Client: The target is the bacterial phosphocarrier protein HPr.

Target sequence: MEFNLQIQNQAGLHARPAAMFAQKASSFKSNIMIFKEGKSANAKSIISIMGLGVKKGDNLLVKIDGPDAAAAGEALKKLVMDKFGEE

Starting minibinder: SDELIRILGERFPDLVSIFDPAMIAYALGDPEASERFVREAARRVREEGLEDRLREFRDLLRRIARATEDPGMRRIYSGVVRRVNAALRRLGQ

Backbone model:
């Protein structure tokens, strides 16, 4: 399963948003990878996510492989759409 | 500092995995959960013989914290350094 995800919150995937993304991703059994400009990160690792330097307006490619991939995808889309509950 | 963070993940994938839960809990403002994860991390470091690697990991994290201009992010990285130092203190007991 794969889809594009545009980051819409002011902070991007730094600090608390990165932690929320990693925590949500970690609640699923599927492997979840995110990609920006040819670089990849394990979506379950806050350090890996922050290393991508994701900012507002950036587009990510999300690849999910596993038994709960559909549920994981919907949860991550909702989290980003809700701007991590901060806006 | 993004380059240093990527280097950290490339050189220390084992320690990133061990400390991710403590770092996530800390970044979300749950210091009690973070402390529990620090104890678990220290136990795993001892069992896997990673003490010297943990010191290198901490030193690189210190560099990341110092190189980070955003005050909020600097506080997060400094908090992670303190969590790693707490684990190192437990290992010295």
């Amino acid at each position: 399963m794969e889809f594009n995800l545009q980051i819409q919150n002011q902070a991007g995937l730094h600090a608390r948003p990165a932690a929320m993304f990693a925590q949500k991703a970690s609640s699923f059994k599927s492997n979840i990878m995110i990609f920006k400009e040819g670089k990849s990160a394990n979506a379950k690792s806050i350090i890996s996510i922050m290393g991508l330097g994701v900012k507002k307006g950036d587009n990510l490619l999300v690849k999910i492989d596993g038994p709960d991939a559909a549920a994981a995808g919907e949860a991550l889309k909702k989290l980003v759409m809700d701007k991590f509950g901060e806006e | 500092s993004d380059e240093l963070i990527r280097i950290l993940g490339e050189r220390f994938p084992d320690l990133v995995s061990i400390f991710d839960p403590a770092m996530i809990a800390y970044a979300l403002g749950d210091p009690e959960a973070s402390e529990r994860f620090v104890r678990e991390a220290a136990r795993r470091v001892r069992e896997e013989g990673l003490e010297d690697r943990l010191r290198e990991f901490r030193d690189l994290l210190r560099r990341i914290a110092r190189a980070t201009e955003d005050p909020g992010m600097r506080r997060i990285y400094s908090g992670v350094v303190r969590r790693v130092n707490a684990a190192l203190r437990r290992l010295g007991q």

Consultant: All the structures and binding effects discussed here are predictions, and none is a measurement.

Client: The first mutant is L28N, in the binder's helix 1, where Leu28 rests against the target's Ala19. How does it fare?

Consultant: It ranks lower than the starting design, which remains the parent. Asn28 forms a hydrogen bond with the target's Gln23 but leaves Ala19. The polar bond probably does not repay the loss of nonpolar contact.

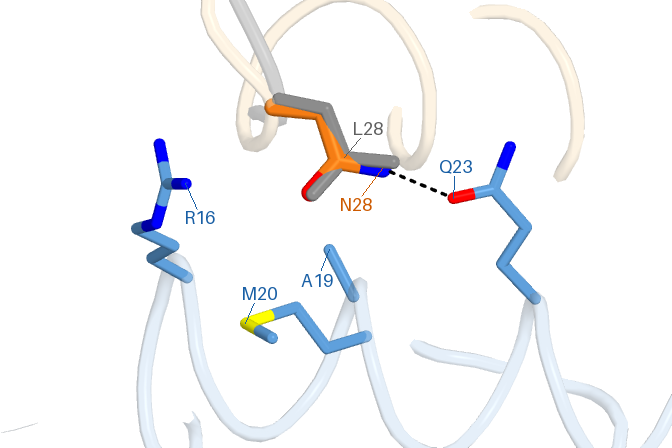
L28N, with the old side chain in gray, the new one in orange, and the target's Arg16, Ala19, Met20 and Gln23 in blue. Each close-up shows one of several predicted models, with close polar atoms joined by dashes; only those that persist from model to model count as bonds in the text.

Client: What about Y77W? Tyr77, in the binder's helix 4, lies against the target's Met50.

Consultant: This mutant is expected to be a stronger binder and becomes the parent. Trp77 keeps Met50 and also reaches the target's Ile47, while the binder's Ile76 picks up the target's Ala15. The larger ring may cover this hydrophobic patch more fully in the present design.

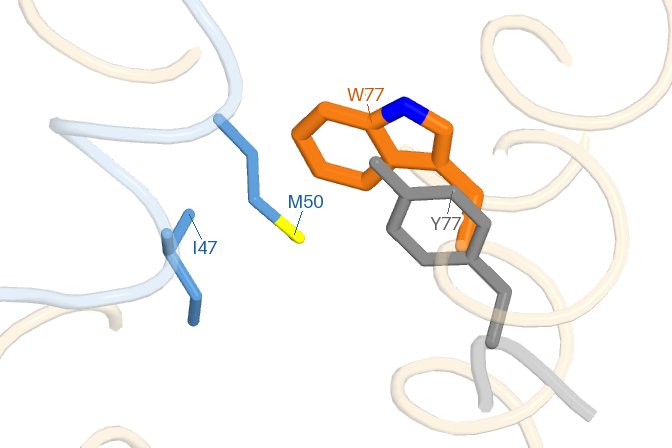
Y77W beside the target's Ile47 and Met50.

Client: In helix 1, the binder's Ile24 touches the target's Ala22 and Ile46. What does I24Y do?

Consultant: The modelled interface deteriorates sharply. Tyr24 keeps both partners, adds the target's Ala19 and Gln23, and hydrogen-bonds to the backbone of its Lys44. Those gains do not explain the drop, though the ring may be too bulky to sit comfortably. Ile24 stays.

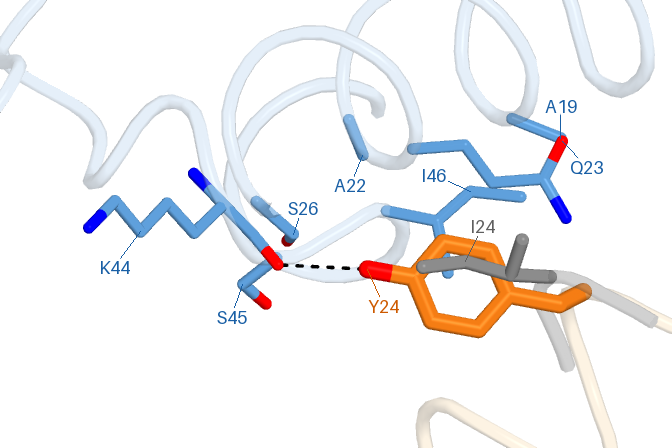
I24Y with the target's Ala19, Ala22, Gln23, Lys44 and Ile46.

Client: W77L replaces the binder's tryptophan, which spans the target's Ile47 and Met50. What happens?

Consultant: It ranks about level with the parent, which keeps Trp77. Leu77 only grazes Met50, and among other shifts the binder's Asp2 loses its salt bridge to the target's Lys39. The contacts do not show why this costs so little.

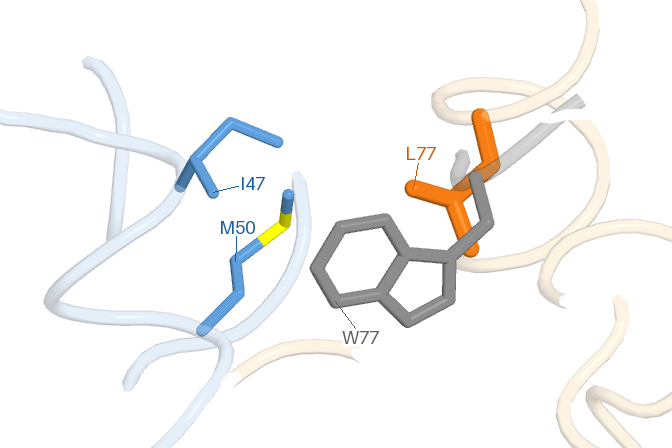
W77L next to the target's Ile47 and Met50.

Client: The binder's Asp20, in helix 1, sits against the target's Ser45 and hydrogen-bonds to it and to the backbone of Ile46 and Ile47. How does D20T compare?

Consultant: It is predicted to weaken binding greatly and is dropped. Thr20 makes none of those bonds and merely brushes the target's Lys44. The binder's Ile5 and Leu8 gain contact with Ile47, but that apparently cannot replace a carboxylate accepting hydrogen bonds from a hydroxyl and neighboring backbone amides.

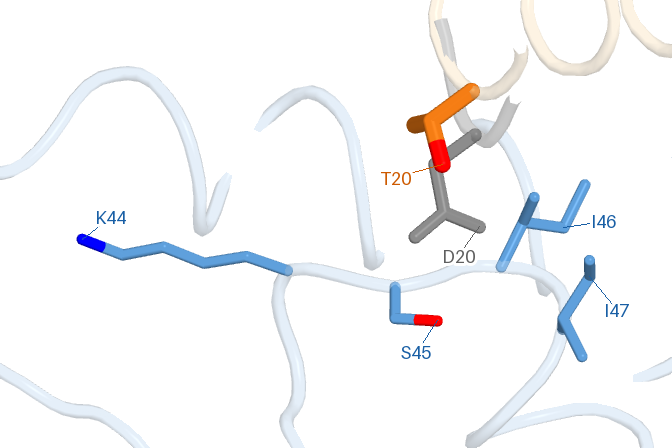
D20T with the target's Lys44, Ser45, Ile46 and Ile47.

Client: And D20H, replacing that same hydrogen-bonded aspartate?

Consultant: It is far inferior by the score, so Asp20 stays. His20 touches the target's Ser45 and bonds to the backbone of Lys44 and Ile46, but the bonds to Ser45 and Ile47 are gone. A larger, mostly neutral ring seems unable to reproduce the aspartate's arrangement.

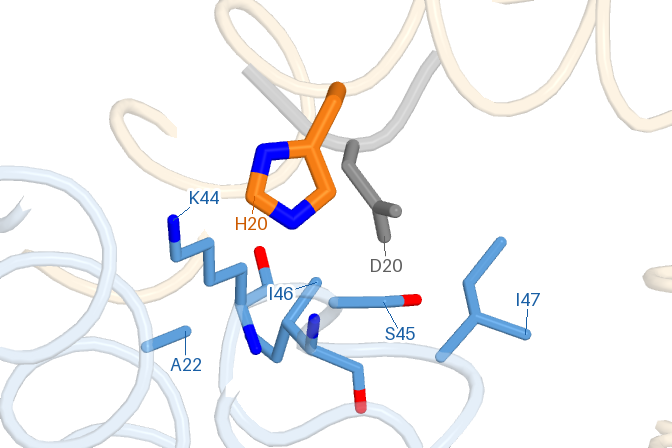
D20H among the target's Ala22, Lys44, Ser45, Ile46 and Ile47.

Client: R82D reverses a charge in the binder's helix 4, where Arg82 has no lasting contact with the target. What is the result?

Consultant: The mutant ranks higher and is the new parent. Asp82 does not engage the target either, though the binder's Val80 now meets the target's Ile47. Any effect is presumably indirect, perhaps through overall charge or the seating of the helix.

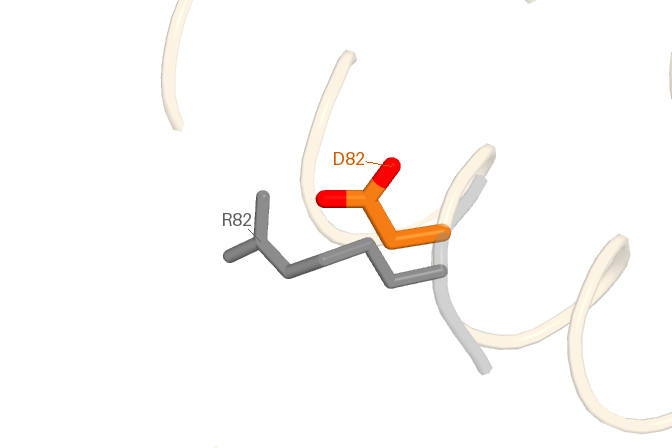
R82D, with no target residue near enough to be drawn.

Client: The binder's Ala27, in helix 1, touches the target's Ala15. How does A27L do?

Consultant: It is expected to be a weaker binder and is set aside. Leu27 reaches the target's Ala19 and Ile46 as well as Ala15, but the binder's Met23 and Val80 both lose the target's Ile47. The branched side chain may nudge the binder off that residue.

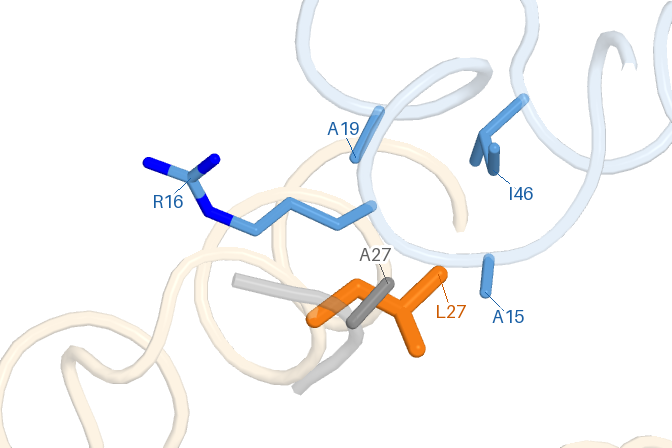
A27L with the target's Ala15, Arg16, Ala19 and Ile46.

Client: What does D20T do in the parent that carries Asp82? The binder's Asp20 still bonds to the target's Ser45 and the backbone of Ile46 and Ile47.

Consultant: Again it ranks far lower. Thr20 only skims the target's Lys44, Ser45 and Ile46, and the binder's Val80 loses Ile47. A large drop in both backgrounds points to the missing hydrogen bonds, and Asp20 is kept.

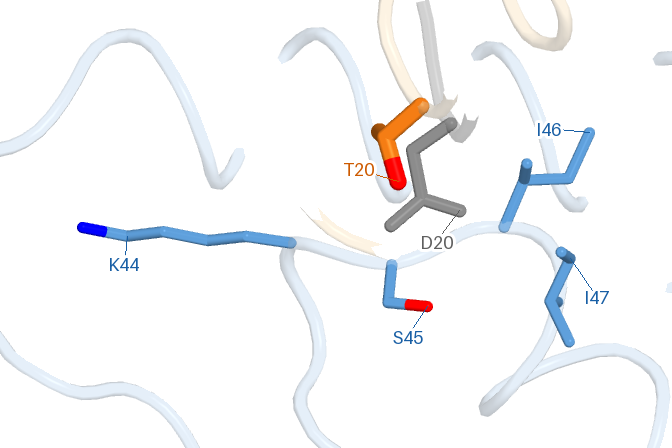
D20T near the target's Lys44, Ser45, Ile46 and Ile47.

Client: I76A shortens a side chain in the binder's helix 4 that contacts the target's Ala15 and Met50. What follows?

Consultant: The modelled interface improves, and the substitution is carried forward. Ala76 keeps both partners. The binder's Trp77 now also reaches the target's Gly51, and the binder's Met23 shifts from the target's Ile47 to Ile46. A smaller residue probably lets the helix settle closer.

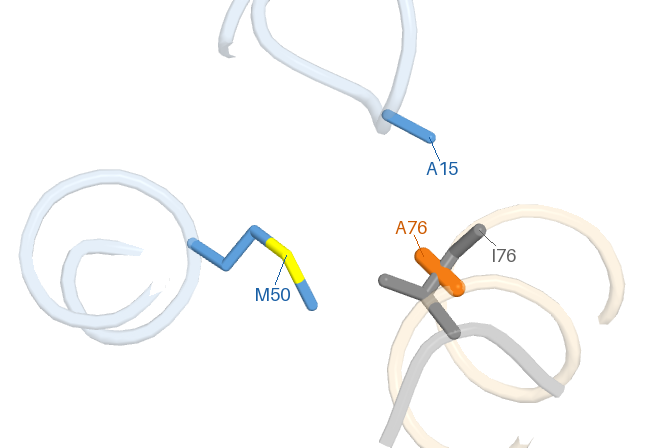
I76A facing the target's Ala15 and Met50.

Client: In the same helix, the binder's Met73 leans on the target's His14 and Met50. What about M73V?

Consultant: Predicted binding is essentially unchanged, and Met73 stays. Val73 retains His14 but no longer reaches Met50, which may matter little because the binder's Ala76 and Trp77 also cover it.

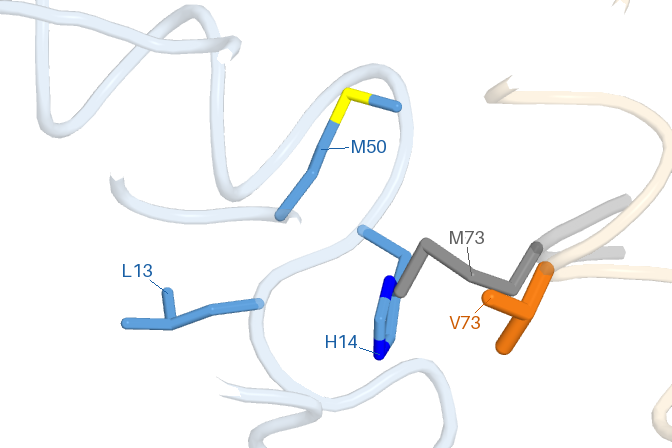
M73V with the target's Leu13, His14 and Met50.

Client: W77Y restores the binder's original tyrosine where Trp77 now touches the target's Ile47, Met50 and Gly51. How does it rank?

Consultant: About the same as the parent, so Trp77 remains. Tyr77 contacts only Met50, so the contacts do not account for the tie. Tryptophan's earlier advantage may depend on the background, which has since gained Asp82 and Ala76.

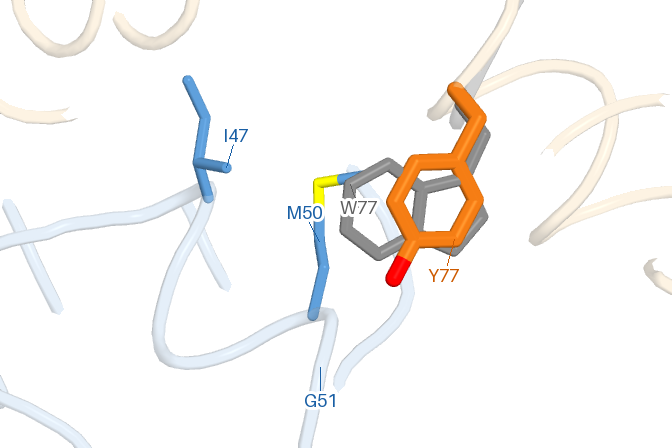
W77Y beside the target's Ile47, Met50 and Gly51.

Client: And A76K, where the binder's alanine meets the target's Ala15 and Met50?

Consultant: That mutant is expected to be a much weaker binder, and Ala76 is retained. Lys76 touches the same residues, so the cause probably lies in its chemistry: a long, charged side chain is costly to fit into a close, nonpolar site.

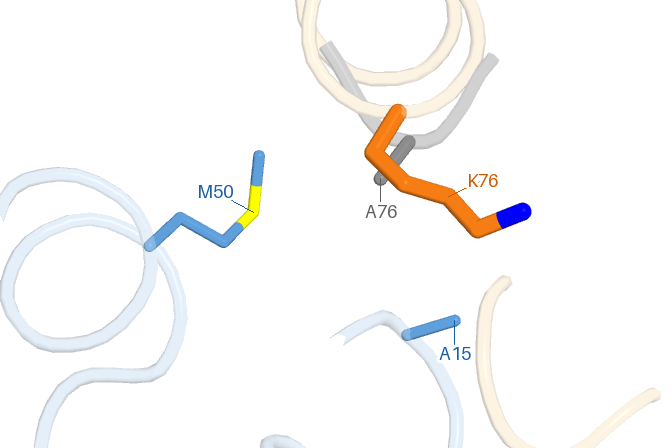
A76K against the target's Ala15 and Met50.

Client: D20V puts a nonpolar residue where the binder's Asp20 bonds to the target's Ser45 and the adjacent backbone. What is the effect?

Consultant: It is predicted to weaken binding and is not kept. Val20 still lies against Ser45, but its side chain cannot form hydrogen bonds. As with threonine and histidine, losing the carboxylate's network is the likely cost.

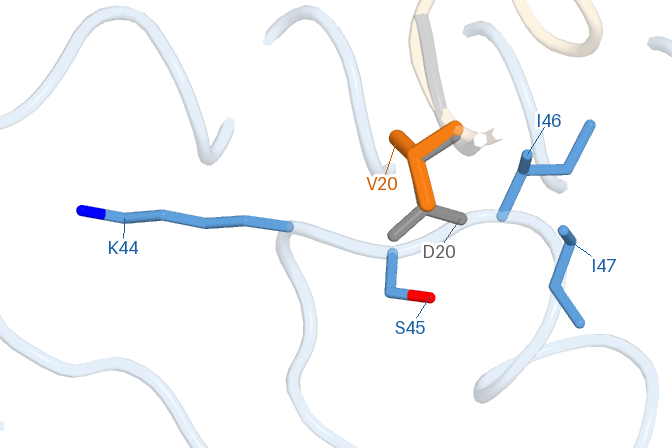
D20V with the target's Lys44, Ser45, Ile46 and Ile47.

Client: The binder's Leu28 still rests on the target's Ala19. How does L28W fare?

Consultant: It is inferior by the score, so Leu28 stays. Trp28 contacts the target's Arg16, Met20 and Gln23, with a hydrogen bond to Gln23, but leaves Ala19, and the binder's Ile24 loses the target's Ala22. Asparagine also traded Ala19 for Gln23, which suggests that leucine's fit on Ala19 is worth more.

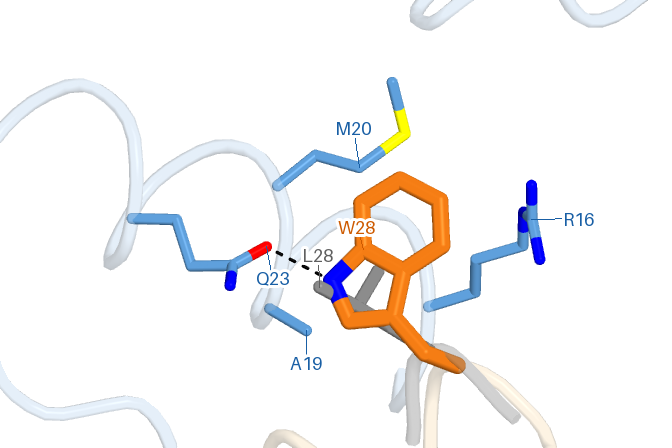
L28W among the target's Arg16, Ala19, Met20 and Gln23.

Client: What does A27E do to the contact between the binder's Ala27 and the target's Ala15?

Consultant: The ranking hardly moves, and the parent keeps alanine. Glu27 touches the target's Ala15 and Ile46, while the binder's Ala76 loses Ala15. The binder's Met23 moves back onto the target's Ile47, a contact that A27L lost, so a longer side chain may be tolerable if Ile47 stays covered.

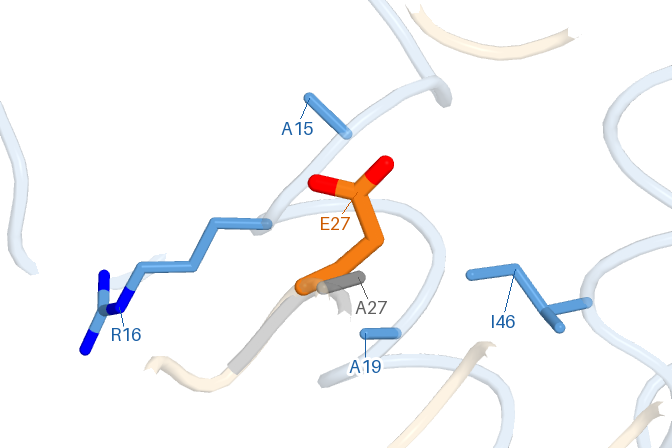
A27E with the target's Ala15, Arg16, Ala19 and Ile46.

Client: Asp70, in a binder loop, hydrogen-bonds to the target's His14. What happens with D70A?

Consultant: The mutant is comparable by the score, and Asp70 stays. Ala70 has no persistent contact with the target. The lost bond seems to contribute little, perhaps because water can readily replace it.

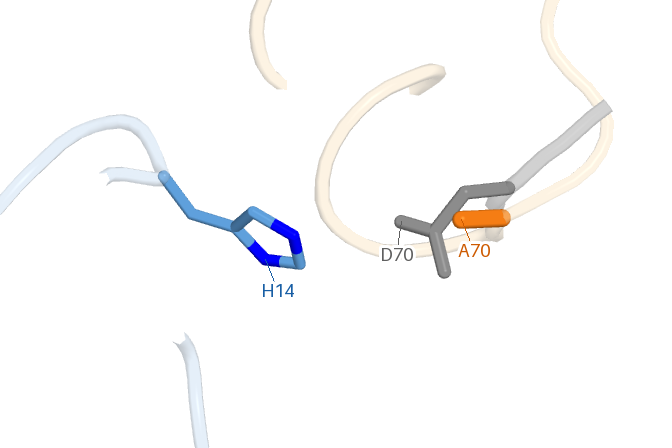
D70A near the target's His14.

Client: What about S78R? Ser78, in the binder's helix 4, makes no stable contact with the target.

Consultant: It ranks alongside the parent and is not adopted. Arg78 finds no lasting partner either, which probably explains the tie.

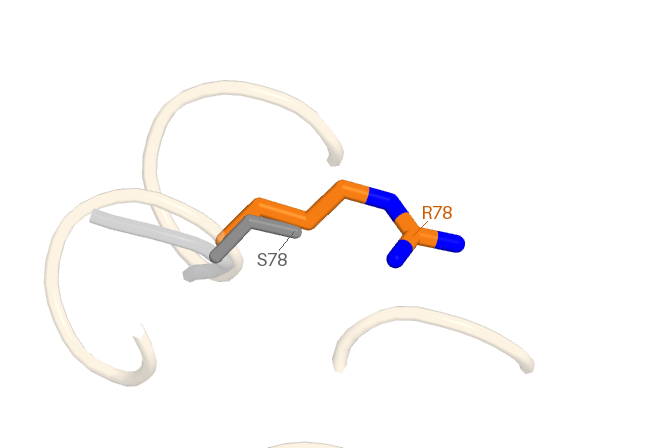
S78R, with no target residue close enough to show.

Client: And R66E, in the binder's helix 3, where Arg66 also lies clear of the target?

Consultant: Expected binding is much the same, so the parent stands. Glu66 remains out of contact. This charge reversal resembles R82D, which suggests that added negative charge alone does not explain the gain there.

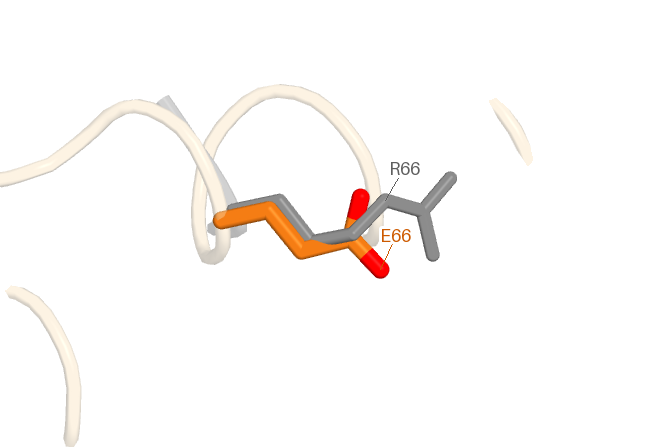
R66E, with no target residue within drawing range.

Client: Which design is best overall?

Consultant: The one carrying I76A/Y77W/R82D. It ranks far higher than the start, and its interface is predicted with confidence.

Final sequence: SDELIRILGERFPDLVSIFDPAMIAYALGDPEASERFVREAARRVREEGLEDRLREFRDLLRRIARATEDPGMRRAWSGVVDRVNAALRRLGQ

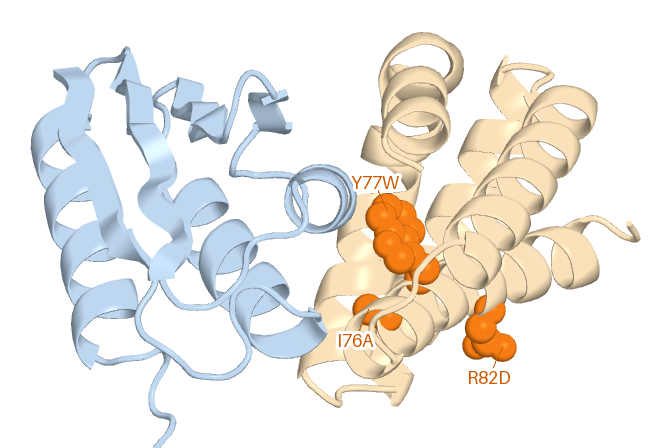
The whole final complex, with the target in pale blue, the binder in pale orange and the side chains that differ from the start as orange spheres.

Client: So what does this target want from a binder?

Consultant: Above all, the predictions favor an aspartate at binder position 20, hydrogen-bonded to the target's Ser45 and the backbone of Ile46 and Ile47. Threonine, histidine and valine all rank lower. Further along helix 1, they favor aliphatic side chains of moderate size: Ile24 against the target's Ala22 and Ile46, and Leu28 against its Ala19. Binder position 27 accepts alanine or glutamate, but leucine ranks lower.

Helix 4 covers the target's nonpolar patch around Ala15, Ile47 and Met50. There the predictions favor a small residue at binder position 76 and strongly disfavor lysine. Tryptophan suits position 77, although leucine and tyrosine each match it in one background. Asp82 is favored for reasons that remain unclear, while positions 66, 70, 73 and 78 tolerate the substitutions tried.

The predictions argue against large aromatic rings at binder positions 24 and 28. Both touch more of the target and add a hydrogen bond, yet both rank lower, so extra contact alone is a poor guide on this surface.